# Tuning an antibody against a DUF2188 protein

The target is a DUF2188 domain-containing protein from Saccharopolyspora.

Target sequence: MSVLHVVPAERIGDGWKVVGADAAERRVPCQADAVEDACLELRYEGGEVVIHDLRGRVRDKRTVRPG

Starting antibody Fv, numbered sequentially along the heavy (H:) and light (L:) chains: VH: QVQLQESGPGLVKPSETLSLTCTVSGGSTIRSLLEVGWIRQPPGKGLEWIGSIDFFLYTDYNPSLKSRVTISVDTSKNQFSLKMNSMTAADTAVYYCARNHLARIPGSLFGVDVWIDYWGQGTLVTVSS VL: QSALTQPPSVSGAPGQRVAISCTGSSANIGAGNAAHWYQQLPRTAPKLLIYGNNKRASGVPDRFSGSQSGTSASLVITGLQPEDEADYFCQSEDDSTDSTVFGTGTKVTVL

The predicted pose of the binder on its target:
Amino acid sequence: MSVLHVVPAERIGDGWKVVGADAAERRVPCQADAVEDACLELRYEGGEVVIHDLRGRVRDKRTVRPG
Amino acid sequence: QVQLQESGPGLVKPSETLSLTCTVSGGSTIRSLLEVGWIRQPPGKGLEWIGSIDFFLYTDYNPSLKSRVTISVDTSKNQFSLKMNSMTAADTAVYYCARNHLARIPGSLFGVDVWIDYWGQGTLVTVSS
Amino acid sequence: QSALTQPPSVSGAPGQRVAISCTGSSANIGAGNAAHWYQQLPRTAPKLLIYGNNKRASGVPDRFSGSQSGTSASLVITGLQPEDEADYFCQSEDDSTDSTVFGTGTKVTVL
């Protein structure tokens, strides 16, 4: 099962990015868009999107079904 | 320069609720601070973290206080607040509002370092009959 | 409660070197979370002194330095001055409680 993480950008406050085993660096200004991008990346194989807050702590998880 | 100013009552009766407000000024907005919080210090004692709230309204609280603490933000007034229920004499302390600086830990996939770069002046809250 | 341990007091004569330890655990400093240091002069709010283990805040003299090793951190003051007499607190993040934790505090006395 693939796992992607939505985390703050390297400079906290400068947006959000998706990280994981195959993650290309994609920085977007909005956390919701980063979550959407992560879900889209998992659309075929499925997996889990783990959502972090500004402190890097896990706040939410989403399961993406293969599809 | 970021300025933080506590306001609220200096005296609270036992069992009542403390309500403190911190006003952000000096050209900064609460949104631009990213994360703020509250710290207290009983007279002659050390510092105790109460909790924090970030721009997305996620909160973290000291586990020993969590059941009776609420931190909130009022962006229209550029203020954040602390409410603490069921006050006792043990809660007598100087209360500080604070701004947290957050930085990614180099080489860490998820780690974020947090320190306090701005402190309010503090306000003494005494719990007495 | 869960706190970083510091000696209650240290003392030195003007010009001497003093060191303050900050002992944490595998859940905080030992987890890779940095130690930060605050100076509290009498009857004032704390102010940031050292952040990220070893970086000085703006305006802090270079006689203040910090380091970290294992689960512990250290603040060193060289060339001790009378105005350095204050309380010093370390701080880190604790991954086991998802909390900010402070050290127990150290009073520095200048003899």

Every structure and binding outcome here is a computed prediction, not a measurement.

## 1. H:D54E

What does lengthening the aspartate at H:54 in CDR-H2 do for a starting design that has no reliable pose on the target?

Result: The substitution is predicted to strengthen binding greatly, and this variant becomes the current lead. H:E54 rests against target D53 and L54 and hydrogen bonds to the latter's backbone. The extra reach probably makes this possible, outweighing the nearby negative charge of D53.

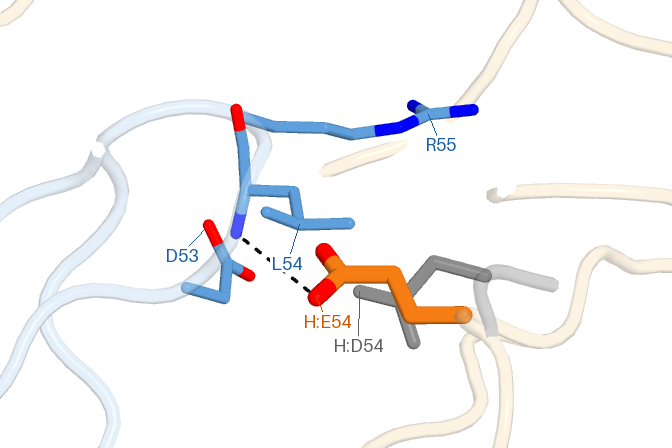
H:D54E beside target D53, L54 and R55, with the old side chain gray, the new one orange and target residues blue. In every panel, a dashed line is a polar contact in that particular model; the description keeps to bonds found in a majority of the models.

## 2. H:L102P + L:D98S

In CDR-H3, H:L102 lies against target I12 and L54. In CDR-L3, L:D98 meets target R57 through packing, a salt bridge and a backbone hydrogen bond. How do proline and serine compare?

Result: The pair is expected to hurt and is dropped. Proline keeps the leucine's partners and adds target R55, which also gains a hydrogen bond from L:T100. Serine retains only the packing. Proline may constrain the loop awkwardly, but the two effects cannot be separated.

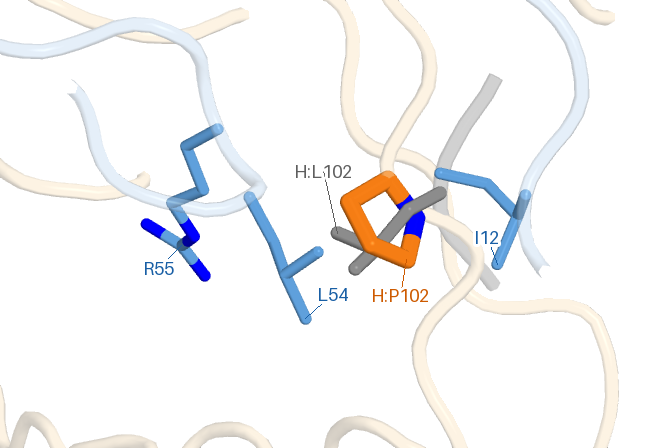
H:L102P with target I12, L54 and R55.

## 3. H:E35Y + H:A103G

H:E35 in CDR-H1 forms a salt bridge with target R55, while H:A103 in CDR-H3 grazes target I12. What happens with tyrosine and glycine?

Result: This variant is computed to be strongly unfavorable, so the current lead stands. No dependable pose emerges. Replacing an arginine's acidic partner with a bulky ring is a plausible cause, though glycine could also loosen CDR-H3.

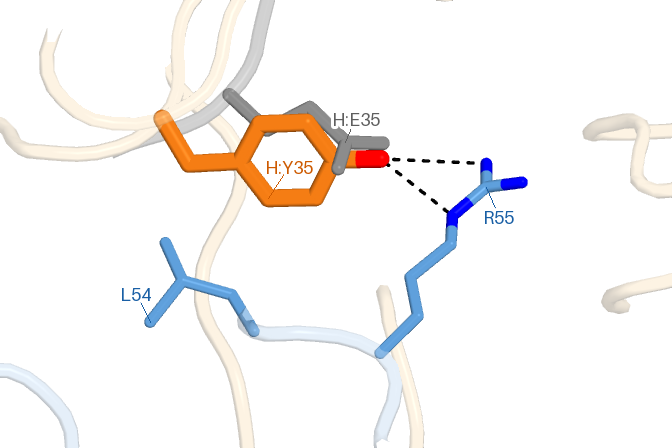
H:E35Y with target L54 and R55.

## 4. H:L102Y + L:D98E

What if H:L102, against target I12 and L54, becomes aromatic while L:D98, paired with target R57, becomes a longer acid?

Result: The substitutions are predicted to weaken binding sharply and are discarded. Tyrosine touches the same residues, but glutamate keeps only packing against R57. Elsewhere, H:L34 leaves target G13 and H:R104 loses its bond to the target A9 backbone. New contacts, H:R104 with target E10 and L:T100 with target R55, do not compensate. The larger ring may displace its neighbors.

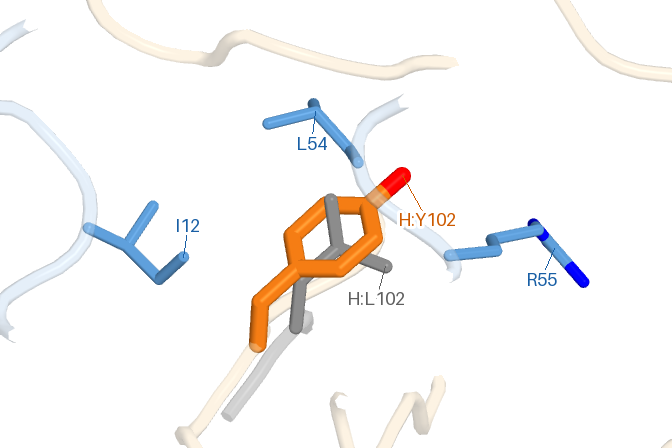
H:L102Y with target I12, L54 and R55.

## 5. H:E54H

H:E54 hydrogen bonds to the target L54 backbone while sitting against the like-charged target D53. How does histidine fare there?

Result: It is expected to hurt badly, and glutamate stays. The antibody can no longer be placed with confidence. Removing the charge repulsion is apparently not enough, which suggests that glutamate's shape and hydrogen bonding matter more.

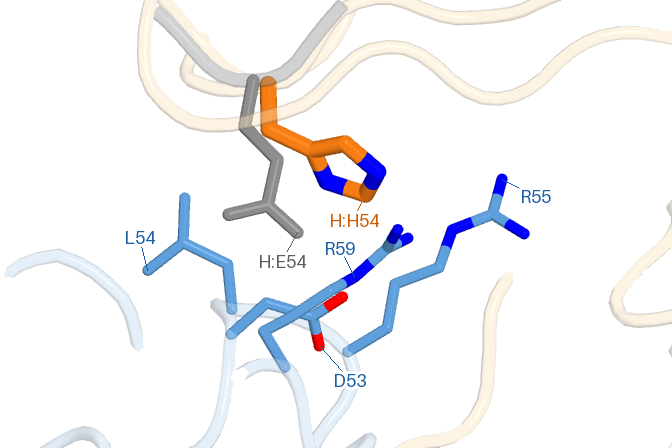
H:E54H with target D53, L54, R55 and R59.

## 6. H:E54D + L:D98R

H:E54 contacts target D53 and L54, and L:D98 pairs with target R57. What follows from shortening the first and reversing the charge of the second?

Result: The combination is computed to be highly unfavorable and is set aside. It has no trustworthy pose, just like the starting design, which also carries H:D54. An arginine facing R57 may add repulsion, but the shorter acid could explain the loss alone.

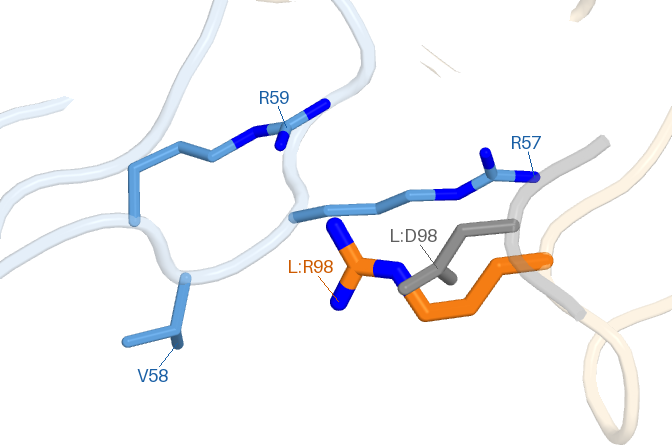
L:D98R with target R57, V58 and R59.

## 7. H:N100D + H:R104K

Within CDR-H3, H:N100 only brushes target R55, and H:R104 hydrogen bonds to the backbone of target P8 and A9. What do aspartate and lysine change?

Result: Together they are predicted to strengthen binding, and both enter the current lead. H:D100 forms a salt bridge with R55, which also hydrogen bonds to L:T100. Lysine keeps the P8 bond and lies along target P8, E10 and I12, although near the positive target K17. Better charge pairing around R55 is a likely contributor, but neither substitution is tested alone.

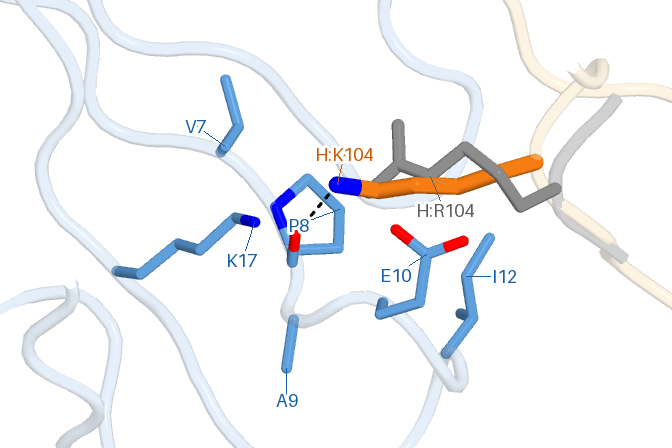
H:R104K with target V7, P8, A9, E10, I12 and K17.

## 8. H:E35I + L:S99F

H:E35 now packs against target R55 as well as pairing with its charge, while L:S99 in CDR-L3 hardly reaches target R57. How do hydrophobic replacements fare?

Result: They are expected to hurt and are not kept. Isoleucine touches target L54 and R55, but the salt bridge disappears, as does the L:T100 hydrogen bond. Phenylalanine remains marginal to the interface. Nonpolar contact seems a poor exchange for an acid beside R55.

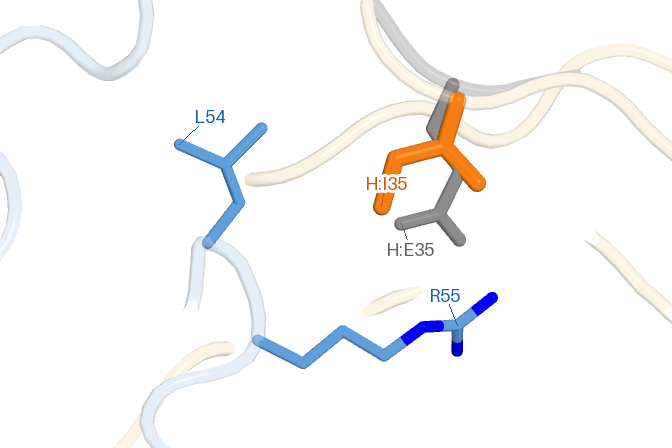
H:E35I with target L54 and R55.

## 9. H:L102Y + H:K104Y

H:L102 covers target I12 and L54, and H:K104 runs along target P8, E10 and I12. What if both become tyrosine?

Result: The pair is predicted to weaken binding severely, leaving the current lead in place. Without a reliable pose, there are no contacts to interpret. Crowding is possible, and it would fit the other variant containing H:L102Y, though neither isolates that substitution.

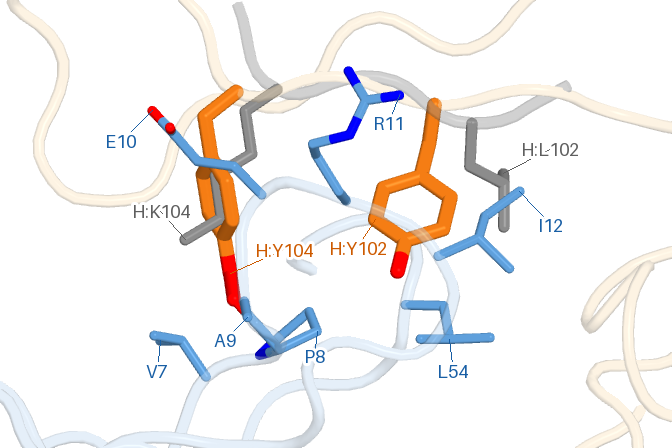
H:L102Y + H:K104Y with target V7 through I12 and L54.

## 10. H:L57D

H:L57 in CDR-H2 leans on target W16. What is the effect of a small acid here?

Result: The change is computed to be roughly neutral, and leucine is retained. Aspartate finds no lasting partner, while a backbone hydrogen bond appears between H:T59 and target R59. Either the tryptophan contact contributes little or the new bond offsets its loss.

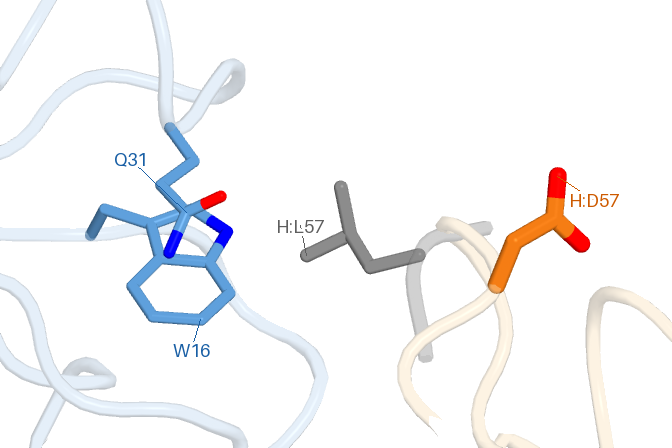
H:L57D with target W16 and Q31.

## 11. H:Y58F + H:F110Y

H:Y58 in CDR-H2 hydrogen bonds to target Q31 and rests on target D53 and R59. H:F110 in CDR-H3 sits against target H5, V7 and H52. What happens when the first ring loses a hydroxyl and the second gains one?

Result: This variant is expected to hurt greatly and is rejected. Both rings keep their packing partners and H:V112 gains contact with target L54, but the Q31 hydrogen bond is gone. That loss, the cost of burying a new hydroxyl at H:110, or both may be responsible.

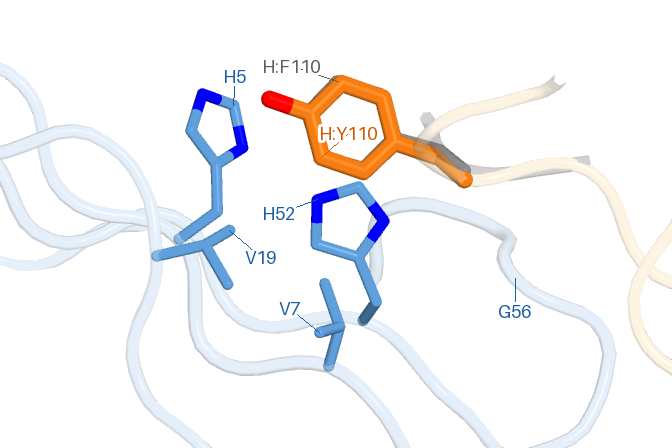
H:F110Y with target H5, V7, V19, H52 and G56.

## 12. H:K104W + H:F110Y

H:K104 touches target P8, E10 and I12, bonding to the P8 backbone, and H:F110 meets target H5, V7 and H52. How do tryptophan and tyrosine perform together?

Result: They are computed to be very unfavorable, and neither is adopted. Tryptophan spreads over target P8, A9, E10 and I12 and bonds to the A9 and E10 backbone, while tyrosine keeps the same neighbors. These contacts do not explain the drop. H:F110Y, shared with the previous variant, is a suspect but is never tested alone.

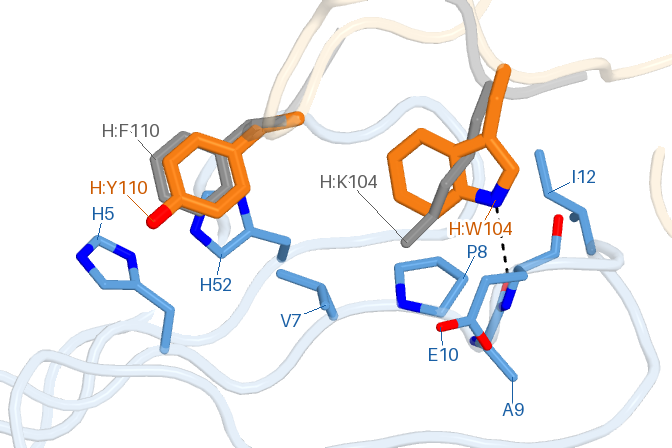
H:K104W + H:F110Y with target H5, V7, P8, A9, E10, I12 and H52.

## 13. L:D98N

L:D98 engages target R57 through a salt bridge, a backbone hydrogen bond and packing. What does a neutral amide of similar size do?

Result: Predicted binding is about the same, and the current lead keeps aspartate. Asparagine preserves only the packing, so the polar contacts here appear dispensable. That hints that the H:102 substitutions matter more in variants 2 and 4, although those come from an earlier lead.

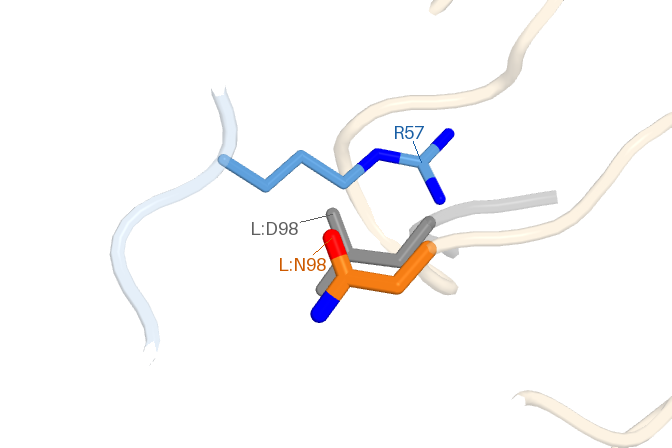
L:D98N with target R57.

## 14. H:E54D

H:E54 still lies against target D53 and L54 and bonds to the latter's backbone. How does shortening it alone affect the current lead?

Result: The substitution is predicted to weaken binding, so glutamate remains. Aspartate loses the packing and hydrogen bond yet stays near the negative D53. Nearby, H:F56 picks up target W16 and L54 as H:L57 leaves W16, and H:K104 reaches target A9. A pose survives this time, perhaps supported by the substitutions from variant 7, but reach again seems important.

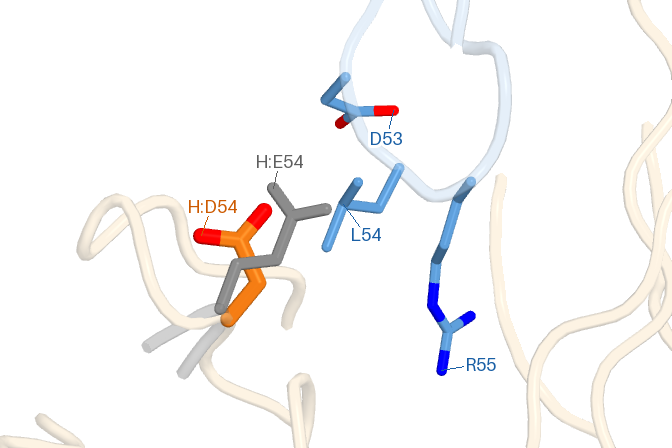
H:E54D with target D53, L54 and R55.

## 15. H:E35D + H:F56N

H:E35 packs and forms a salt bridge with target R55, whereas H:F56 in CDR-H2 has no consistent target contact. What comes of a shorter acid and a small polar residue?

Result: The pair is computed to be favorable and joins the current lead. H:D35 keeps the salt bridge without the packing, H:N56 has no stable partner, and H:V112 gains contact with target L54. The shorter acid may let the surfaces settle together, but the contacts do not clearly explain the gain or assign it to either substitution.

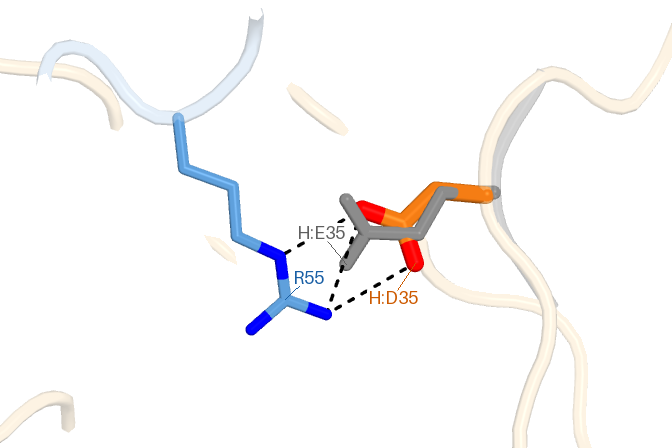
H:E35D with target R55.

## 16. H:T29S + H:A103E

H:T29 in CDR-H1 makes no persistent target contact, and H:A103 just skims target I12. What difference do serine and glutamate make?

Result: They are expected neither to help nor to hurt appreciably, and are not carried forward. Both remain as peripheral as the residues they replace, which probably explains the tolerance. H:T59 gains a backbone hydrogen bond with target R59, while H:L57 leaves target W16 and H:V112 leaves target L54.

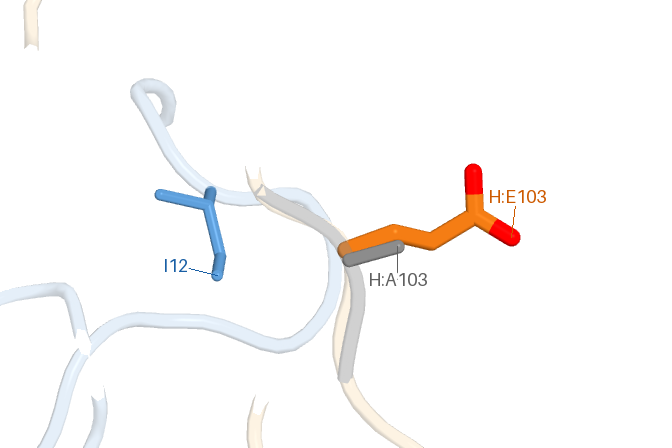
H:A103E with target I12.

## What this target wants from a binder

The best design is variant 15, carrying H:E35D + H:D54E + H:F56N + H:N100D + H:R104K. It has a confidently modelled interface and is predicted to bind far more strongly than the start.

Final sequence: VH: QVQLQESGPGLVKPSETLSLTCTVSGGSTIRSLLDVGWIRQPPGKGLEWIGSIEFNLYTDYNPSLKSRVTISVDTSKNQFSLKMNSMTAADTAVYYCARDHLAKIPGSLFGVDVWIDYWGQGTLVTVSS VL: QSALTQPPSVSGAPGQRVAISCTGSSANIGAGNAAHWYQQLPRTAPKLLIYGNNKRASGVPDRFSGSQSGTSASLVITGLQPEDEADYFCQSEDDSTDSTVFGTGTKVTVL

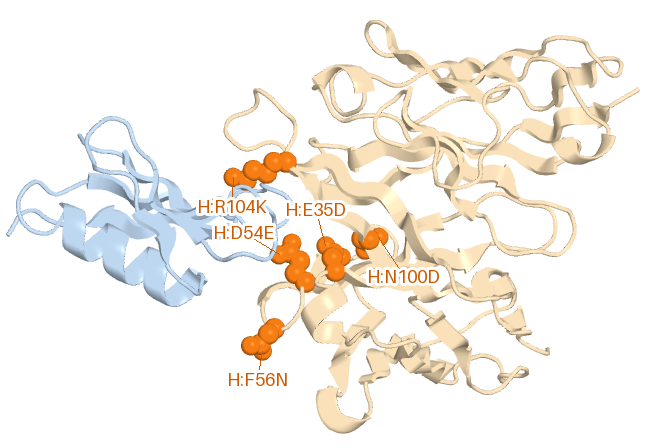
The final complex, with the target pale blue, the binder pale orange and side chains that differ from the start as orange spheres.

The predictions favor acids around the target's arginines. Target R55 is the hub, forming salt bridges with H:D35, H:D100 and L:E93 and hydrogen bonds with H:S52 and L:T100. L:E93 also pairs with target R57, and H:D60 with target R57 and R59. The clearest single preference is glutamate at H:54, which reaches the target L54 backbone and outperforms both aspartate and histidine.

Around that polar center, the models favor nonpolar packing: H:L34, H:L102 and H:V112 against target I12, and H:F110 against target H5, V7 and H52. Tyrosine at H:58 supplies a hydroxyl for target Q31, and a flexible lysine at H:104 reaches the target P8 backbone. H:29, H:57 and H:103 each tolerate a tested replacement, as does L:98 with asparagine.

The predictions argue against removing the acid at H:35, putting proline or tyrosine at H:102, placing large aromatics at H:104, or changing the ring hydroxyls at H:58 and H:110, though all these cautions come from paired substitutions. Extra contacts alone do not guarantee stronger predicted binding: side-chain length, charge and polarity also need to suit the site.